Interviewer: Which surface does the binder cover? The target is UPF0235 protein Dbac_0406 from Desulfovibrionales: MCTDHPVFAGPAKNGGWRLGIWVQPGARKTEVAGLHGDFLKIRVQARAVDNKANSALTVFVSKILGIKASQVVIESGHASRQKNLLLDVEEEPDWKVFSEKALGKP

The binder is a nanobody, starting as: QVQLVESGGGLVRTGGSLRLSCAASGSTSSILNTKWYRQAPGLQREWIATILGQSYSVYASSVEGRFTGSRENEETVYLYLNNLEPEDTAVYYCEVQFEDDDDDYWGQGTQVTVSS

Co-folded model of the target and the binder:
Amino acid sequence: MCTDHPVFAGPAKNGGWRLGIWVQPGARKTEVAGLHGDFLKIRVQARAVDNKANSALTVFVSKILGIKASQVVIESGHASRQKNLLLDVEEEPDWKVFSEKALGKP
Amino acid sequence: QVQLVESGGGLVRTGGSLRLSCAASGSTSSILNTKWYRQAPGLQREWIATILGQSYSVYASSVEGRFTGSRENEETVYLYLNNLEPEDTAVYYCEVQFEDDDDDYWGQGTQVTVSS
């Protein structure tokens, strides 16, 4: 049975929600670009996968979700293209709204 | 040189269905995402759908439940238009990004006309 949430999202073990992200650095703009396997592919404007790219990613995700950047934490993959983000939220995100903001009209 | 060709438009009656396609050629990599837009005469271009890979898509509220997208393969994406209404009359465009290129590529459009 399929779940109610996107392939790149799932409930976190200790509360909150997890996003699987594949980061592509060196882009002309930060945007959601597609899927890499089950991971949401996000292009980031920073040149490399480093602290600048990580900050740009967490800010971008937090804006789409309408939450504070401090509520988006990189749980794993700080120096990797493959990252798991922990969303410090009490309720399941509205994945339809997230997807429309992330993948709809820029 | 990358080229995108939309096809599948035409004249249908209200309640009818069409399948649009967006086919890429000349690219060195696979389609990463496809966005569909439409533009009715005298109106601004409207985003209607985004298709990611084979497993995820998102739709504007104006078409959700009636339009369904899918990626056929690395070079072709379909948009199924069901339960068409006269208000769906427009030129439909696809915009594509490829895995190895962050430029946006556009087709020439395909006309959809829905009669009452």

Designer: It lies across the target's beta strands around Ala33 to Leu35 and Lys41 to Arg43, a neighbouring helix, and the tail around Leu103. Numbering runs sequentially along each chain, without an antibody scheme. All structures and binding outcomes here are computed estimates, with nothing measured. Each round alters the parent sequence, the best design so far.

Interviewer: What does L52Q do, in CDR2?

Designer: The modelled interface deteriorates. The binder's Leu52 rests against target Gly34, Leu35 and Leu103, and with glutamine no reliable pose emerges. A polar amide probably suits this greasy patch poorly.

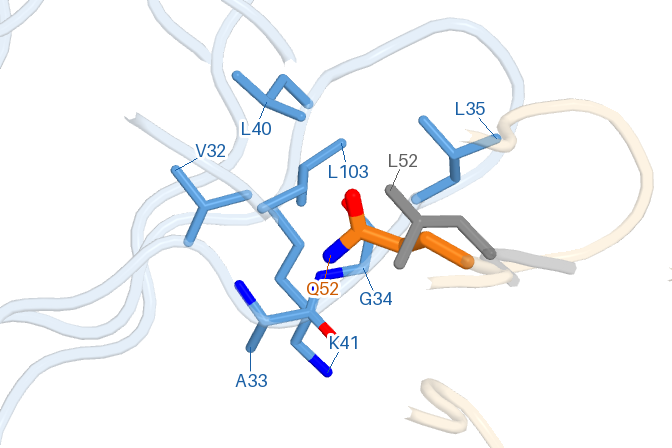
L52Q overlaid on the parent's pose near target Gly34, Leu35 and Leu103, with the old side chain gray, the new one orange and target residues blue. The close-ups each come from a single predicted structure, whose polar contacts are dashed; the description keeps to bonds found in a majority of the models.

Interviewer: And N33L, in CDR1?

Designer: It is predicted to be harmful. The binder's Asn33 hydrogen-bonds to the backbone of target Ala33. A leucine side chain cannot do that, which may be why the placement becomes uncertain.

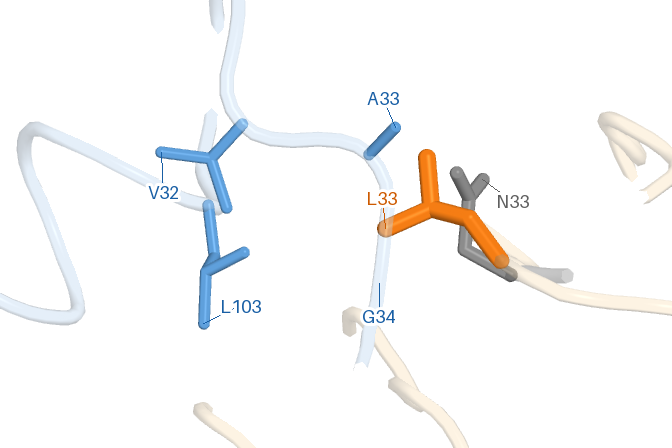
N33L overlaid on the parent's pose, beside target Ala33 and Gly34.

Interviewer: What about N33L/S57Y?

Designer: That pair is less likely to bind, by the model. Ser57 in CDR2 has no consistent target contact, and tyrosine there fails to restore a dependable pose.

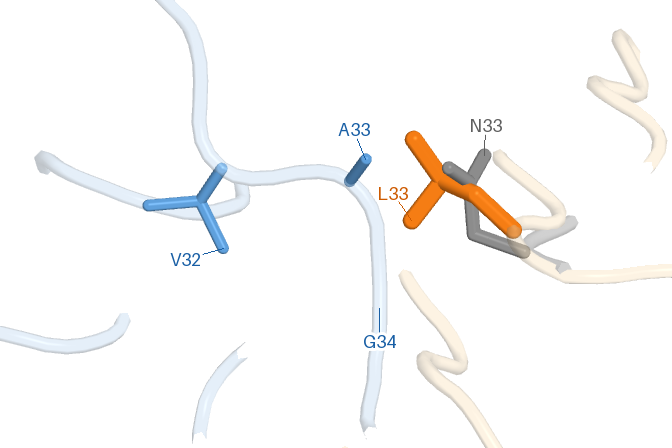
N33L overlaid on the parent's pose, with target Val32, Ala33 and Gly34.

Interviewer: How does K35M/Y56S fare?

Designer: It is predicted to destabilize the complex, leaving the pose unresolved. Lys35 in CDR1 only grazes the target, but Tyr56 in CDR2 lies against target Pro6, Phe8, Ser99 and Leu103 and hydrogen-bonds to that serine. Losing the ring may cost nonpolar contact, though the swaps cannot be separated.

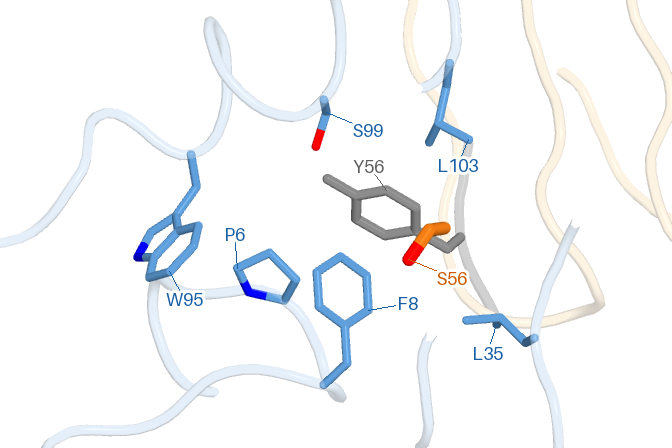
Y56S overlaid on the parent's pose, among target Pro6, Phe8, Ser99 and Leu103.

Interviewer: And K35E/D102P?

Designer: The modelled interface deteriorates, and no arrangement is convincing. Asp102 in CDR3 forms a salt bridge and a hydrogen bond with target Arg28 and touches target Arg43. Proline removes that charge, while glutamate reverses the charge at binder position 35. Either could matter.

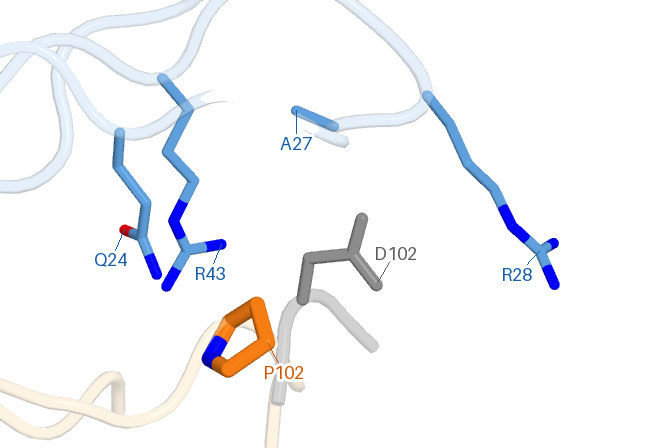
D102P with target Arg28 and Arg43.

Interviewer: What happens with L32V/L52E?

Designer: The swaps are predicted to be harmful, with no trustworthy pose. Leu32 in CDR1 sits against target Ala33, Gly34 and Lys41, and valine shortens its reach. Glutamate at binder position 52 brings a charge to the greasy patch, a plausible but unisolated cause.

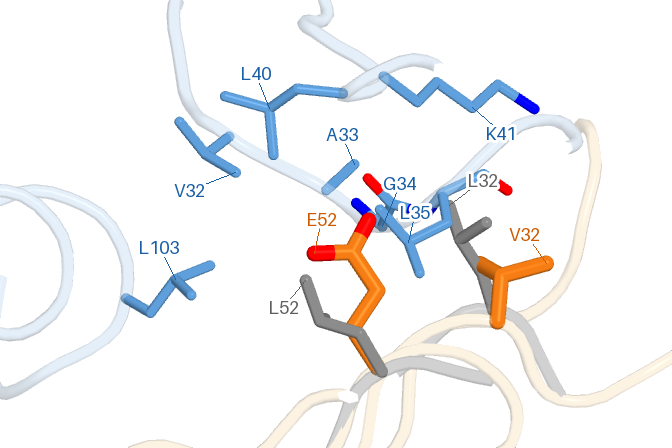
L32V/L52E overlaid on the parent's pose, near target Ala33, Gly34, Leu35 and Leu103.

Interviewer: What about Y56M/D104L?

Designer: This is predicted to be harmless, with no clear gain, so the parent sequence stays. The binder's Met56 keeps contact with target Phe8, Ser99 and Leu103, while losing Pro6 and the hydrogen bond. That suggests a large nonpolar side chain can stand in for tyrosine. In CDR3, Asp104 only brushes target Lys29, and leucine finds no steady partner.

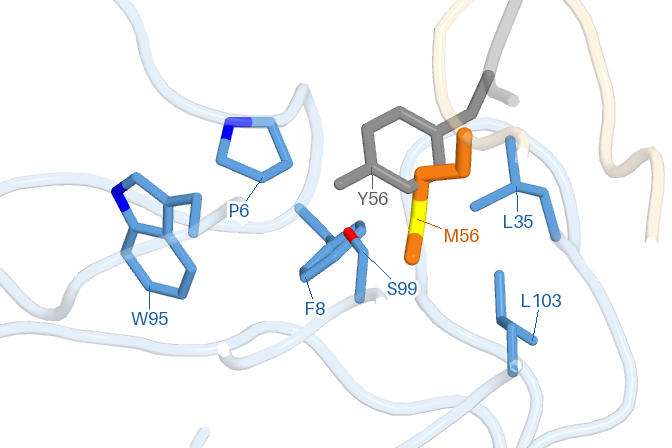
Y56M among target Pro6, Phe8, Ser99 and Leu103.

Interviewer: And L32N/Y56K?

Designer: By the model, it is less likely to bind, and its placement is unclear. Both swaps make contact residues more polar. The binder's Lys56 would carry a charge toward target Phe8 and Leu103, which may suit them less than tyrosine or methionine, but Asn32 could also contribute.

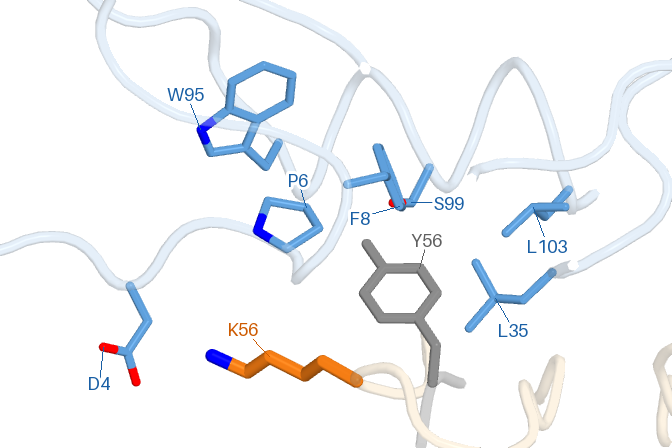
Y56K near target Pro6, Phe8 and Leu103.

Interviewer: What does V58K do, in CDR2?

Designer: It is predicted to destabilize the complex. The binder's Val58 nestles against target Ser99, Glu100 and Leu103. Lysine might seem a partner for that glutamate, yet no firm pose results. Perhaps a long, charged chain fits badly against the helix.

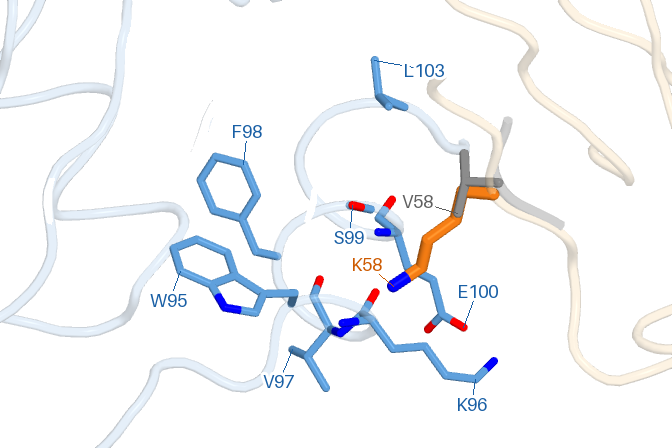
V58K overlaid on the parent's pose, beside target Ser99, Glu100 and Leu103.

Interviewer: How about L52V/D101E?

Designer: The modelled interface deteriorates, without a credible pose. Both swaps are conservative, and Asp101 in CDR3 hardly reaches target Arg43. The binder's Val52 is still nonpolar but shorter than leucine, so reach may matter too.

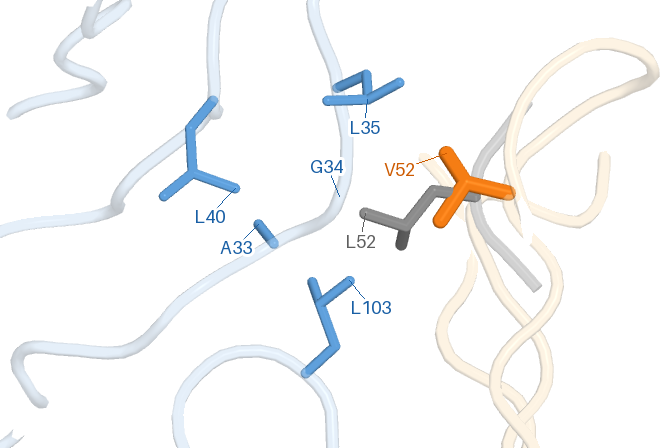
L52V near target Gly34, Leu35 and Leu103.

Interviewer: And L52P/D101M?

Designer: They are predicted to be harmful, and the binder again finds no settled position. Proline lacks leucine's reach and constrains the CDR2 backbone, while methionine removes a CDR3 charge. Their separate effects are unknown.

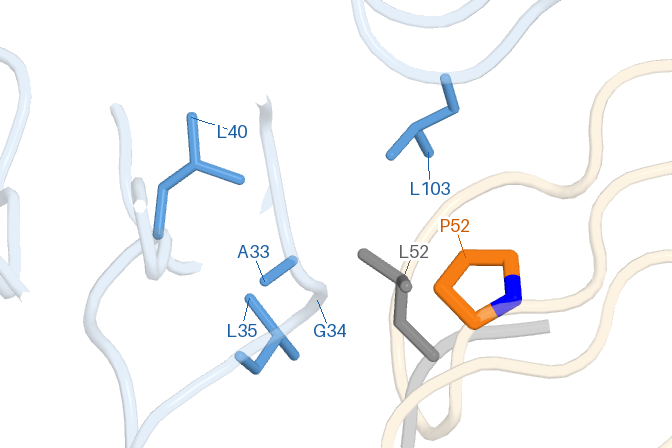
L52P with target Gly34, Leu35 and Leu103.

Interviewer: What comes of T28G/L32S, both in CDR1?

Designer: The modelled interface improves greatly, and this becomes the parent sequence. Binder position 28 has no steady contact before or after. The binder's Ser32 lies against target Gly34 and Leu35 and hydrogen-bonds to the Leu35 backbone.

The pose shifts as well. The binder's Trp47 gains target Pro106, and its Phe98 backbone bonds to target Lys41. Some links go, including the hydrogen bond from binder Asn33 to target Ala33. A small hydroxyl side chain and a flexible glycine may let the loop settle differently, but neither swap can take sole credit.

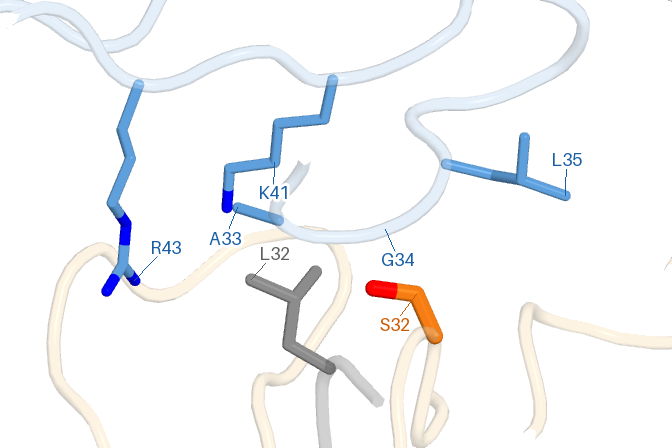
L32S beside target Ala33, Gly34, Leu35 and Lys41.

Interviewer: What about Q97L, in CDR3?

Designer: It is far less likely to bind, by the model. Glutamine and leucine both touch target Ala33, but two nearby hydrogen bonds disappear: binder Phe98 to target Lys41, and binder Glu99 to target Gly37. Glutamine may help hold CDR3 in the shape those bonds need.

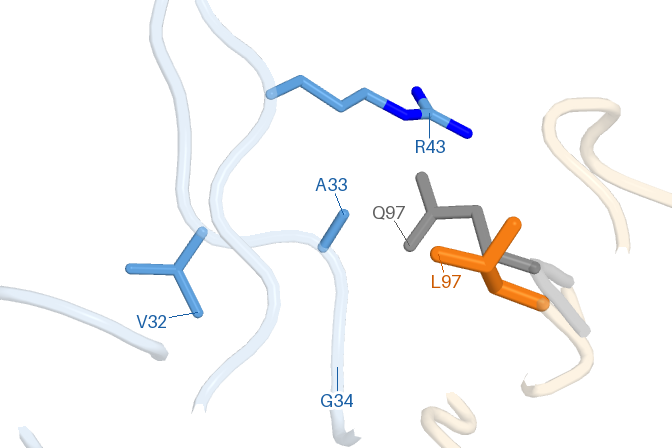
Q97L near target Ala33 and Arg43.

Interviewer: And V58H/D100N?

Designer: The pair is predicted to stabilize the complex and is carried forward. The binder's His58 keeps contact with target Glu100 and Leu103, though not Ser99. In CDR3, Asn100 merely skims target His36, as aspartate does. The gains lie elsewhere: binder Leu52 reaches target Phe98, binder Tyr56 reaches Trp95, and binder Lys35 reaches Pro106. CDR2 may sit more snugly against the helix, though either swap could be responsible.

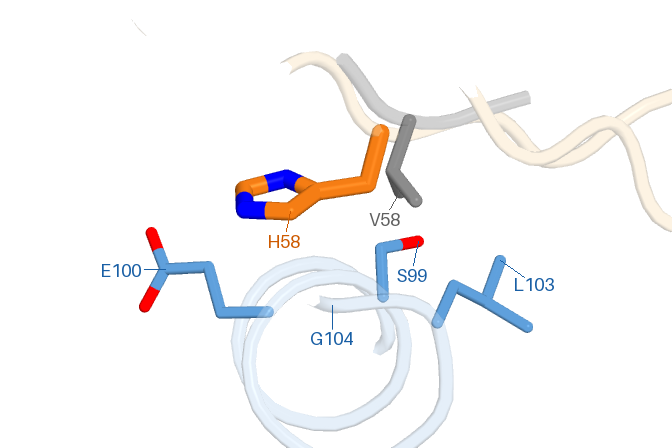
V58H beside target Ser99, Glu100 and Leu103.

Interviewer: How does L52V/G53T turn out?

Designer: The modelled interface deteriorates. The binder's Val52 keeps target Gly34, Leu35 and Leu103 but loses Phe98, consistent with its shorter reach. Thr53 in CDR2, like glycine, scarcely touches target Leu35. The binder's Ser32 also rearranges its hydrogen bonds and loses its packing, so the cause may be shared.

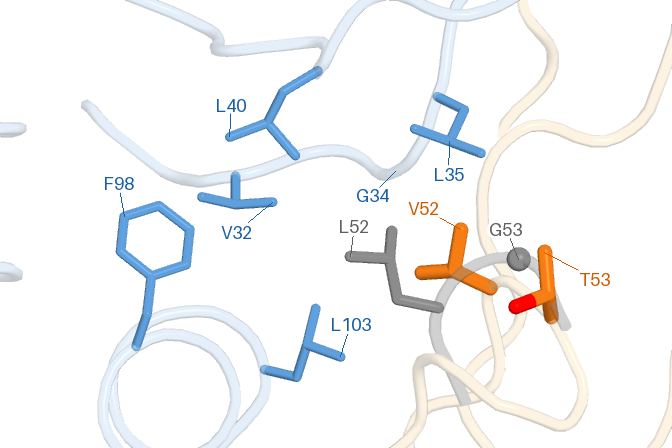
L52V/G53T near target Gly34, Leu35, Phe98 and Leu103.

Interviewer: What does H58K do?

Designer: It is predicted to be very harmful. Histidine lies against target Glu100 and Leu103, whereas lysine again yields no reliable pose. This spot seems to prefer a more compact, largely uncharged side chain, despite the acidic neighbour.

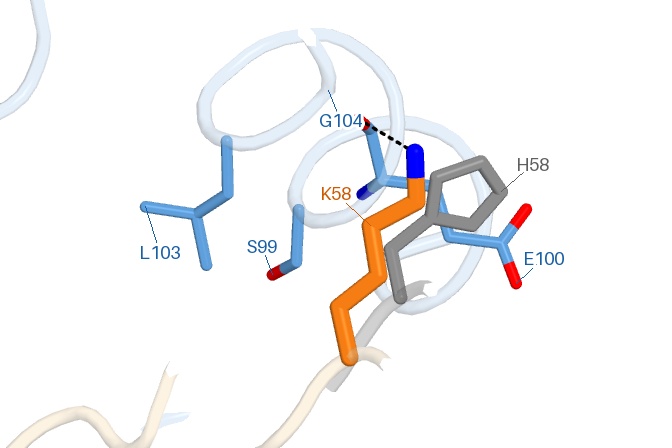
H58K with target Ser99, Glu100 and Leu103.

Interviewer: And G53I?

Designer: It is predicted to destabilize the complex severely. Isoleucine makes only marginal contact with target Leu35. The binder's Ser32 rearranges its hydrogen bonds, and salt bridges vanish between binder Lys35 and target Glu31, and binder Asp102 and target Arg81. Glycine may allow a loop shape that branched isoleucine and threonine resist.

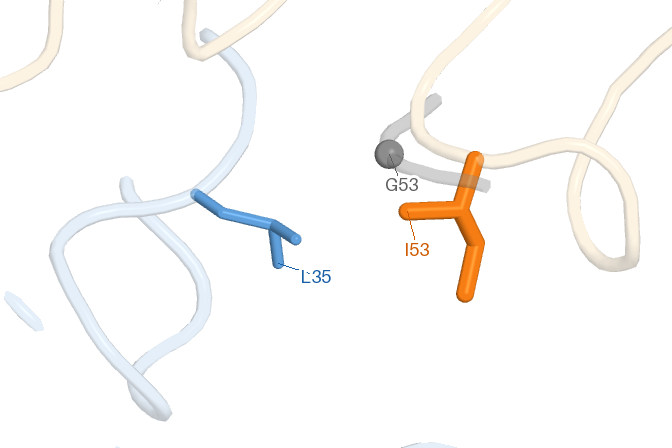
G53I beside target Leu35.

Interviewer: What about N100M?

Designer: The swap is predicted to be helpful and is kept. The binder's Met100 packs against target His36, which asparagine only skims, while binder Glu99 gives up its packing there. A longer, flexible, nonpolar side chain probably covers the ring better.

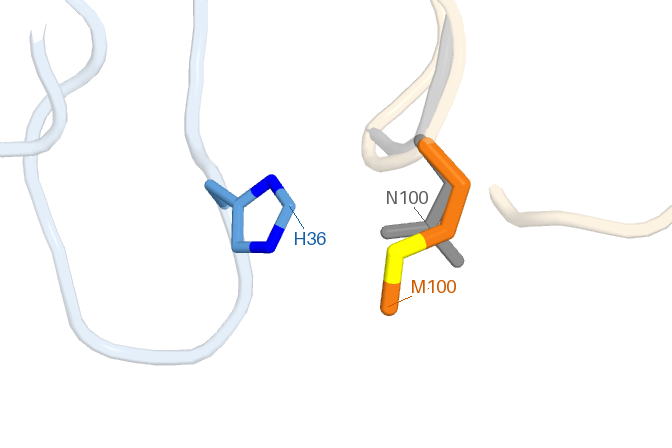
N100M beside target His36.

Interviewer: Which design comes out best overall?

Designer: The one carrying T28G/L32S/V58H/D100M. It has a confident predicted interface and is far more likely to bind than the start, by the model: QVQLVESGGGLVRTGGSLRLSCAASGSGSSISNTKWYRQAPGLQREWIATILGQSYSHYASSVEGRFTGSRENEETVYLYLNNLEPEDTAVYYCEVQFEMDDDDYWGQGTQVTVSS

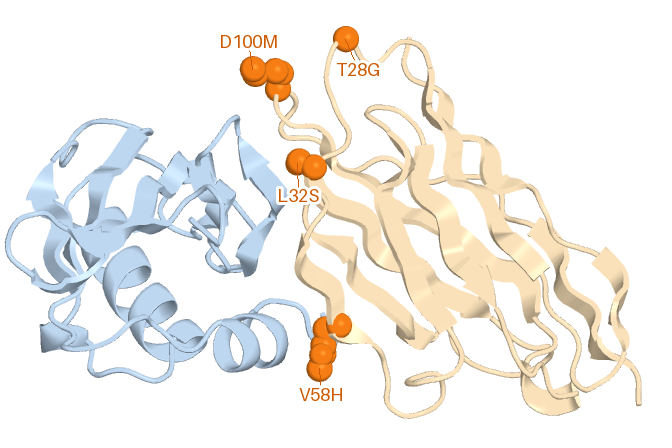
The final complex, with the target pale blue, the binder pale orange and side chains that differ from the start as orange spheres.

Interviewer: So what does this target want from a binder?

Designer: The predictions favor nonpolar cover for target Gly34, Leu35, Phe98 and Leu103, supplied by binder Leu52, with Gly53 beside it. They favor a large uncharged residue at binder position 56, where tyrosine meets target Pro6 and Trp95, and histidine or valine at 58 against the helix. Binder Trp47 and Thr50, both untested, hold the target's tail.

In CDR1, they favor Ser32, paired with Gly28, against the target's strand, and Asn33 over leucine. In CDR3, they favor Gln97, Met100 against target His36, and backbone hydrogen bonds to target Lys41. Acidic residues meet the basic patch, with binder Asp102 pairing with target Lys41 and Arg81, and binder Asp104 with target Arg43.

On the binder, the predictions argue against lysine at 58, leucine at 97, branched residues at 53, and polar or shorter replacements at 52. Serine or lysine at 56 also looks unfavorable, though each appears only alongside another swap.